Side-chain preferences of a nanobody modelled against a DUF952 protein

The site on the DUF952 domain-containing protein from an Anaerolineae bacterium posed a problem of mixed chemistry. Its helices presented aromatic and small aliphatic side chains beside polar amides, and nearby loops carried acidic groups. A binder had to cover nonpolar surface without stranding polar atoms away from water. All structures were computed, and every change in binding reflects how a structure prediction model scored the interface, not a measurement.

Target sequence: MLYHLISRSQFDGQPADEPYFAASLADEGFIHLSATPQQVAWVAANLYPDVLDLAVLVIDESLLTAPVRYDETPDGVFPHLYGTLDRDAIVAIEPVWAIVAHGGC

Starting nanobody sequence: QVQLQESGGGSVQPGGSLTLSCAASGYTKSIAIEGWFRQAPGKENEGVAAIFLFTTAITYADSVKGRFTISRDNAKDTVYLRMNSLKPEDTAIYYCASFTAGGTPLDSKLYWGQGTQVTVSS

Computed backbone of the complex, before any changes:
Amino acid sequence: MLYHLISRSQFDGQPADEPYFAASLADEGFIHLSATPQQVAWVAANLYPDVLDLAVLVIDESLLTAPVRYDETPDGVFPHLYGTLDRDAIVAIEPVWAIVAHGGC
Amino acid sequence: QVQLQESGGGSVQPGGSLTLSCAASGYTKSIAIEGWFRQAPGKENEGVAAIFLFTTAITYADSVKGRFTISRDNAKDTVYLRMNSLKPEDTAIYYCASFTAGGTPLDSKLYWGQGTQVTVSS
């Protein structure tokens, strides 16, 4: 599974019959993903500390049509989705703490 | 040495109330997220409630919304889970957990308490 963090209201405000829009796809050429519950928790704490309705899109990598590349960043190796995120690949929407509950210690 | 010490578990009848507490000590890094997990017999861990310490943002599992309240006493480094309207389905071992966020995900760690049993039965 791969993960993507977004405001729940921001996600719910997008039409369900269109591909999921992520501004980073237009601005950077890819969608930011996380590969582990530990990365999810870190991103939530450091990059989204002010988002009160933060949610996690749970993504089945096998249902993605665009390529995923694991890119080196200053904060570690993160998966980046180089194309649109198919809504069929979004298998759940969970709170951050639900994702952390399944992570390693 | 990081320590999480839960207390307040026990047995109650359906509709009853319990308050769990978790005292935290020994951290050298700032706690970013603190909360509660539970594990019922034959089930996987469930994230019950959490508080983001910098914003005080709070999340709950849907199964406990409206019945459980998480809070924190920062002076005591203690987090609480107030559980009302308890149901047999709430029977589980409840674990306190804390997440310390380092400068990178590799410097981050999730700490767990020993667990406290909550039993809801008639």

Residues were numbered sequentially along each chain, not by an antibody scheme. All swaps were in the 122-residue nanobody, mainly its binding loops, CDR1 to CDR3. Each variant was compared with the parent sequence, the best design up to that point. The starting nanobody could not be placed confidently on the target.

Glu34Met in CDR1 and Gly103Ser in CDR3 together gave stronger predicted binding. A defined pose emerged, with Met34 grazing target Trp97 and Ser103 lying at the edge of target Trp42 and Asp75. Removing a charge near an aromatic ring or restricting a flexible loop may have helped, but the effects were not separated. This variant became the parent sequence.

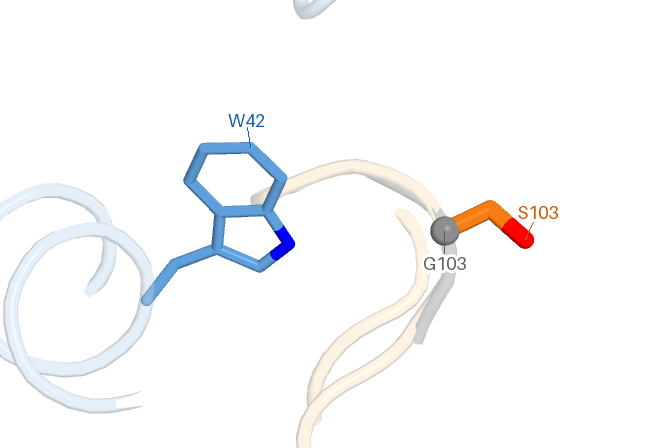
Gly103Ser beside target Trp42, with the old side chain gray, the new one orange and target residues blue. Dashes in these pictures mark polar contacts in a single prediction; some don't hold up in repeat predictions, and the text doesn't count them.

Ala50Ile with Thr55Gln, both in CDR2, was far inferior by the score. Ala50 had rested against target Trp97 and Thr55 against target Pro49, whereas the variant had no reliable placement. Both replacements were larger, so crowding at either site was plausible.

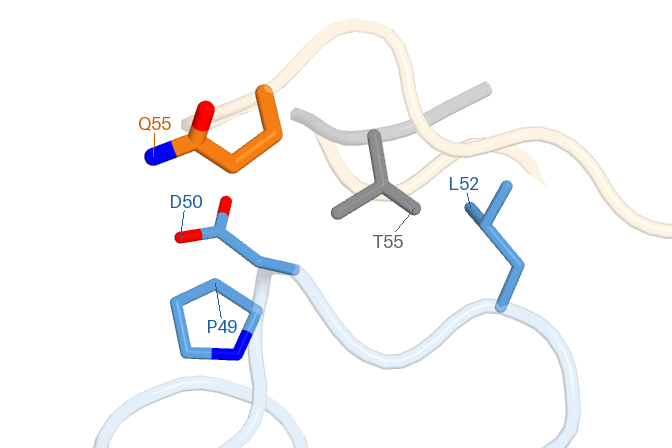
Thr55Gln with target Pro49, Asp50 and Leu52.

Ser103Asn left predicted binding essentially unchanged. Asparagine, like serine, only brushed target Trp42 and Asp75, suggesting that this peripheral position accepted either small polar group. The parent sequence kept serine.

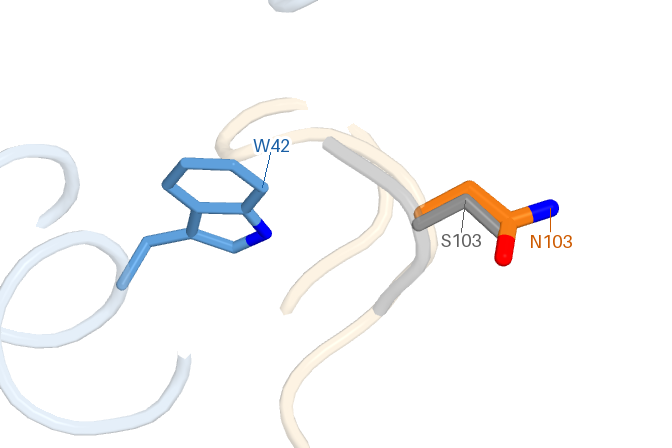
Ser103Asn near target Trp42.

Predicted binding was weaker with Ala32Gly in CDR1 and Leu106Asp in CDR3. The original residues had made only marginal contact, Ala32 with target Ala45 and Leu106 with target Gln38, yet the pose became uncertain. Added flexibility or the new charge could have been responsible, though such light contacts explained little.

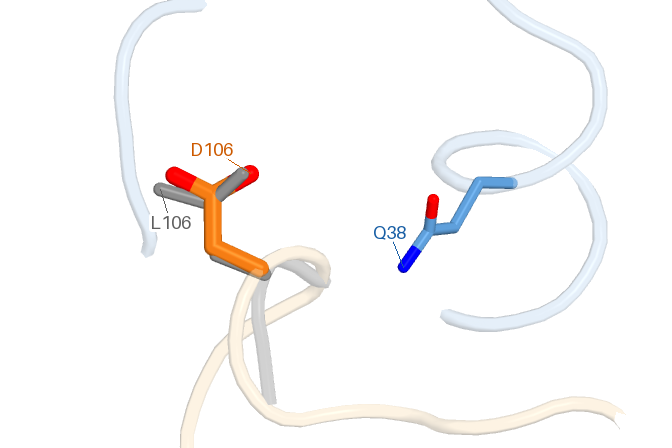
Leu106Asp near target Gln38.

The CDR3 pair Pro105Asn and Ser108Thr made predicted binding much weaker. Pro105 had nestled among target Gln39, Trp42, Asp75 and Phe78, and both it and Ser108 had formed backbone hydrogen bonds to target Gln38. No dependable pose remained. Losing the proline ring or adding a branch at 108 may have disturbed this arrangement.

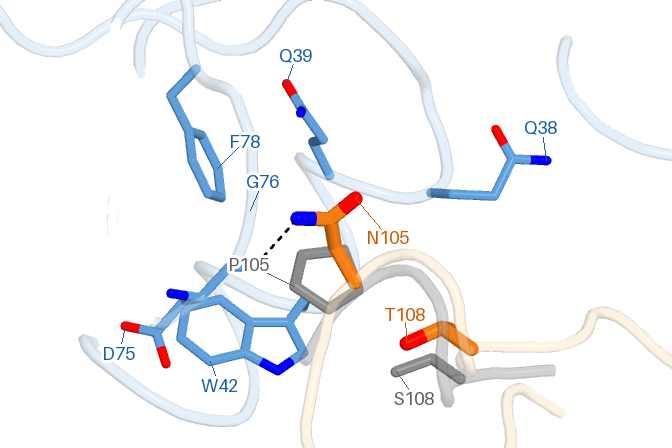
Pro105Asn and Ser108Thr with target Gln38, Gln39, Trp42, Asp75 and Phe78.

A variant combining Ala50Val in CDR2 with Phe99Leu in CDR3 was markedly inferior by the score. Ala50 had met target Trp97, and Phe99 had lain against target Ala41 and Trp42, but the model could no longer settle on a complex. Valine added bulk while leucine removed a flat aromatic face, and either could have spoiled the fit.

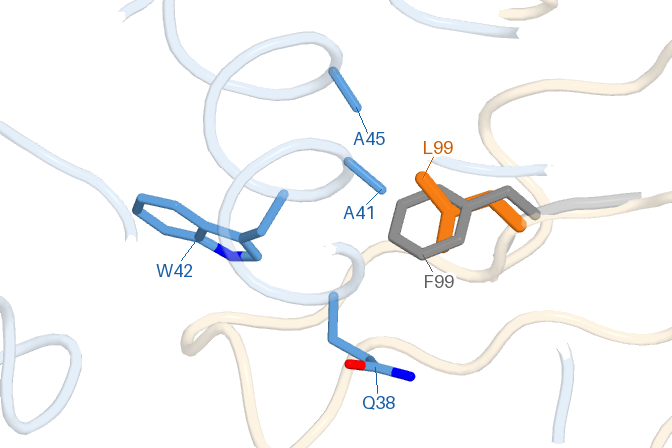
Phe99Leu with target Gln38, Ala41, Trp42 and Ala45.

Met34Arg in CDR1, together with Phe54Ser and Ala57Val in CDR2, scored about level with the parent sequence. Arg34 lost methionine's light contact with target Trp97, Ser54 came just within reach of target Pro49, and Val57 added target Asp50 to alanine's contact with target Leu52. Binder Ile33 and Phe52 also met target Ala45, while Phe52 left target Val96. Gains and losses may have cancelled, and the variant was not kept.

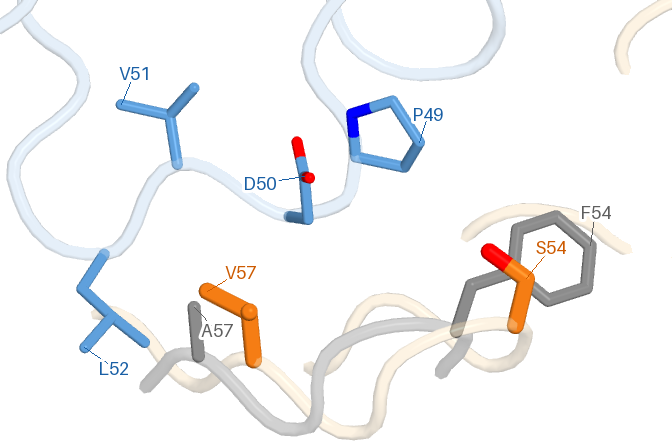
Ala57Val and Phe54Ser beside the target stretch from Pro49 to Leu52.

With Phe52Glu alone, predicted binding was far weaker. This CDR2 phenylalanine had covered target Ala44 and Val96, and glutamate left the nanobody without a credible pose. A carboxylate is costly to remove from water, and these nonpolar side chains probably offered nothing in return.

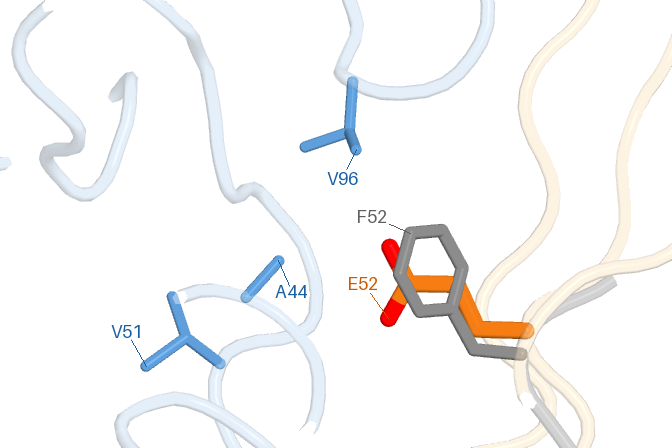
Phe52Glu with target Ala44, Val51 and Val96.

The single swap Pro105Ser was inferior by the score. The placement became unreliable once proline no longer sat among target Gln39, Trp42, Asp75 and Phe78. Serine could in principle make the same backbone hydrogen bond to target Gln38, so the loss pointed to the ring's nonpolar surface or its restraint of CDR3.

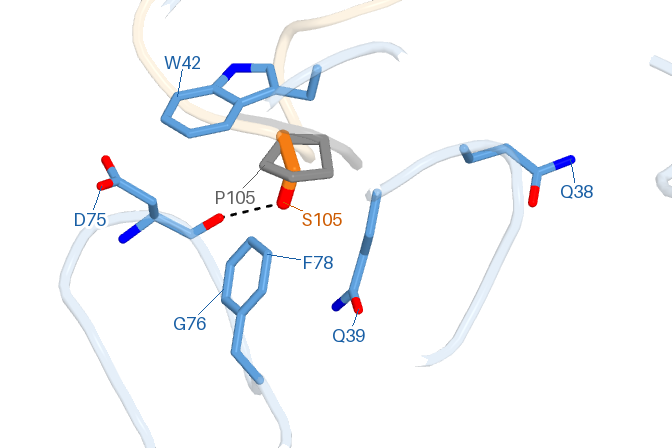
Pro105Ser with target Gln38, Gln39, Trp42, Asp75 and Phe78.

Thr59Lys in CDR2, combined with Thr104Ala and Pro105Leu in CDR3, led to much weaker predicted binding. Thr59 had skimmed target Pro95 and Trp97, Thr104 had leaned on target Asp75, and Pro105 had adjoined target Trp42 and Phe78. The variant had no well-defined pose. Leucine preserved nonpolar character without proline's shape, but the other swaps could also have contributed.

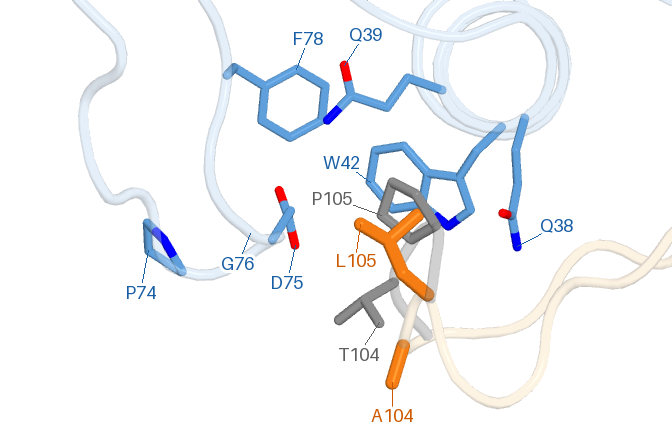
Pro105Leu and Thr104Ala, laid onto the earlier design's pose, with target Gln38, Trp42, Asp75 and Phe78.

Tested alone, Phe54Ser produced stronger predicted binding. Phenylalanine had made no consistent target contact, and serine only grazed target Pro49, too little to explain the gain. A small polar residue may simply have suited this edge of CDR2 better than an unused aromatic ring. Ser54 entered the parent sequence.

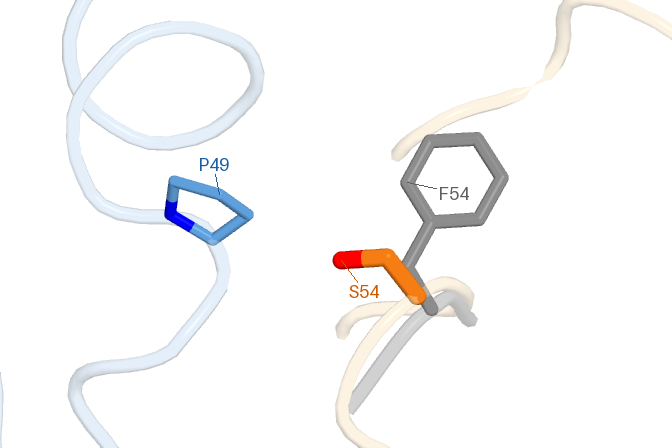
Phe54Ser near target Pro49.

Phe52Met and Thr55Ile in CDR2, with Leu110Val in CDR3, proved far inferior by the score. Phe52 had contacted target Val96, Thr55 target Pro49 and Asp50, and Leu110 target Trp97, Val100 and Cys105. The model lost confidence in the complex. All three replacements were hydrophobic, suggesting that this property alone could not substitute for a ring, a hydroxyl or the right reach.

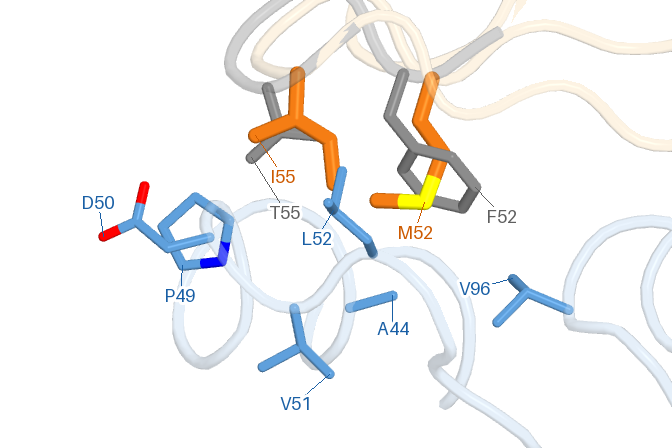
Thr55Ile and Phe52Met with target Ala44, Pro49, Asp50 and Val96.

Predicted binding was also much weaker for the CDR3 swaps Phe99Ile and Pro105His. Both original residues had pressed against target Trp42, with Phe99 also touching target Ala41 and Pro105 target Gln39 and Phe78. No trustworthy pose was found, plausibly because two partners of the same tryptophan changed shape at once.

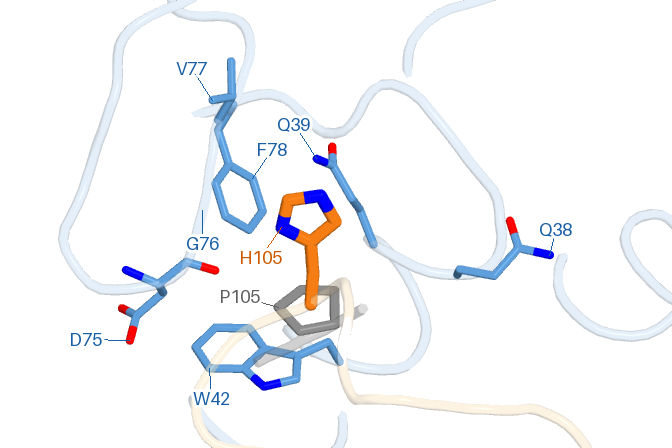
Pro105His with target Gln38, Gln39, Trp42, Asp75 and Phe78.

Ala57Val on its own was superior by the score. Valine's two extra methyl groups apparently supplied useful reach, as it kept the contact with target Leu52 and added target Asp50. Binder Ile33 and Phe52 gained target Ala45, Phe52 left target Val96, and framework Asn45 met target Ala101. The swap was carried forward. Since Phe54Ser and Ala57Val had now each helped, Met34Arg had probably offset them in the earlier triple variant.

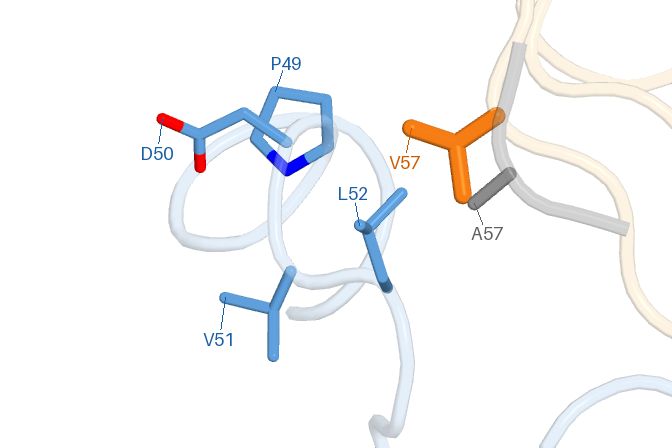
Ala57Val with target Pro49, Asp50, Val51 and Leu52.

Thr55Ala gave weaker predicted binding. Threonine had formed a hydrogen bond to the backbone of target Pro49 and rested against that residue and target Asp50, whereas alanine retained only Asp50. The contacts with target Ala45 and Ala101 gained in the previous variant disappeared, and binder Phe52 returned to target Val96. The hydroxyl thus seemed to help position CDR2, consistent with the earlier variants carrying glutamine or isoleucine here.

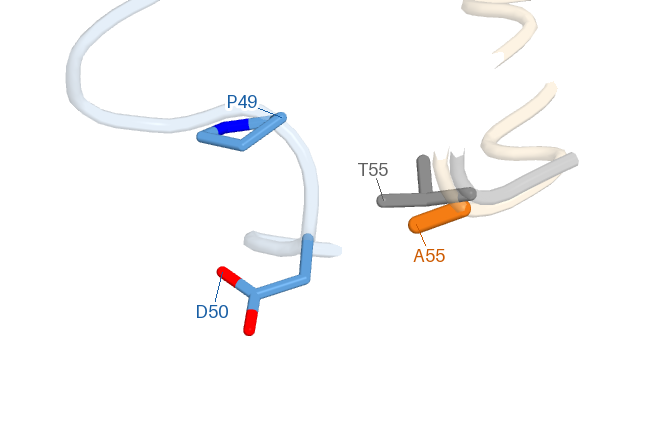
Thr55Ala with target Pro49 and Asp50.

Lys29Asp and Ala32Gly in CDR1, with Thr100Val in CDR3, yielded stronger predicted binding. Binder positions 29 and 100 had no persistent target contact before or after, and Gly32 skimmed target Ala45 as alanine had. The gain appeared indirect: binder Ile31 reached target Ala45, Ile33 reached target Ala41, and Pro105 regained target Asp75. No single swap could be credited, but this tolerance of glycine made Leu106Asp the likelier cause of the earlier paired loss. All three swaps were retained.

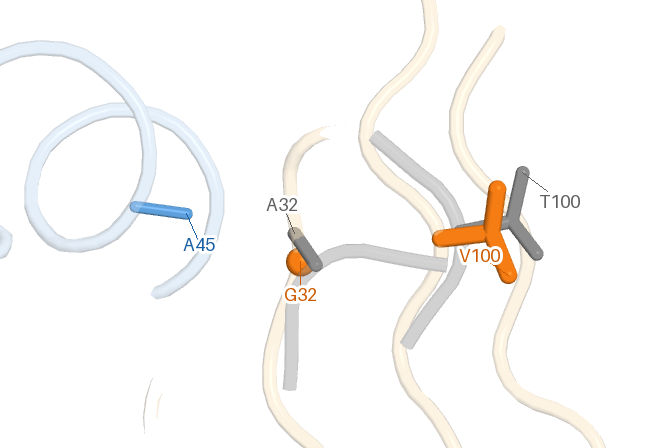
Ala32Gly and Thr100Val, with target Ala45.

That variant was the best overall, with a confidently modelled interface and far stronger predicted binding than the start. It carried Lys29Asp, Ala32Gly, Glu34Met, Phe54Ser, Ala57Val, Thr100Val and Gly103Ser.

Final nanobody sequence: QVQLQESGGGSVQPGGSLTLSCAASGYTDSIGIMGWFRQAPGKENEGVAAIFLSTTVITYADSVKGRFTISRDNAKDTVYLRMNSLKPEDTAIYYCASFVAGSTPLDSKLYWGQGTQVTVSS

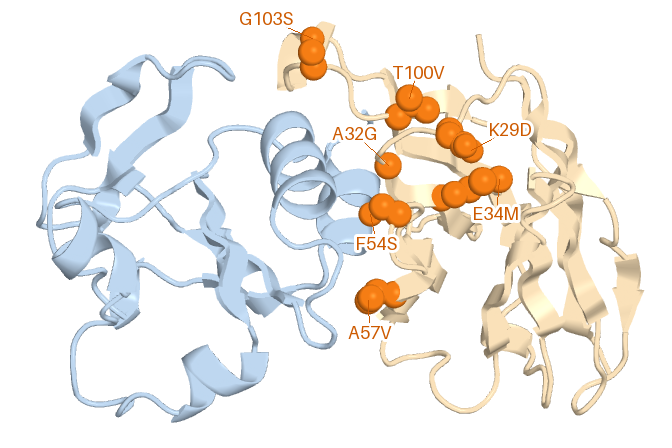
The whole final complex, with the target pale blue, the binder pale orange and side chains that differ from the start as orange spheres.

The predictions favored closely fitted nonpolar side chains over the target's helices. Around target Trp42, they favored proline at binder position 105 and, less directly, phenylalanine at 99, with backbone hydrogen bonds from binder Pro105 and Ser108 to target Gln38. Binder Ile31, Ile33 and an aromatic Phe52 covered target Ala45. Around target Trp97 and Val100, the model placed binder Phe37, Ala50, Ala97 and Leu110, although none was varied alone. Along the target loop from Pro49 to Leu52, the predictions favored threonine's hydroxyl at binder position 55, valine at 57 and a small polar residue at 54. They argued against replacing Pro105, putting an acid at 52 or removing the hydroxyl at 55. On evidence from combined swaps only, they also disfavored extra bulk at binder position 50, arginine at 34 and aspartate at 106.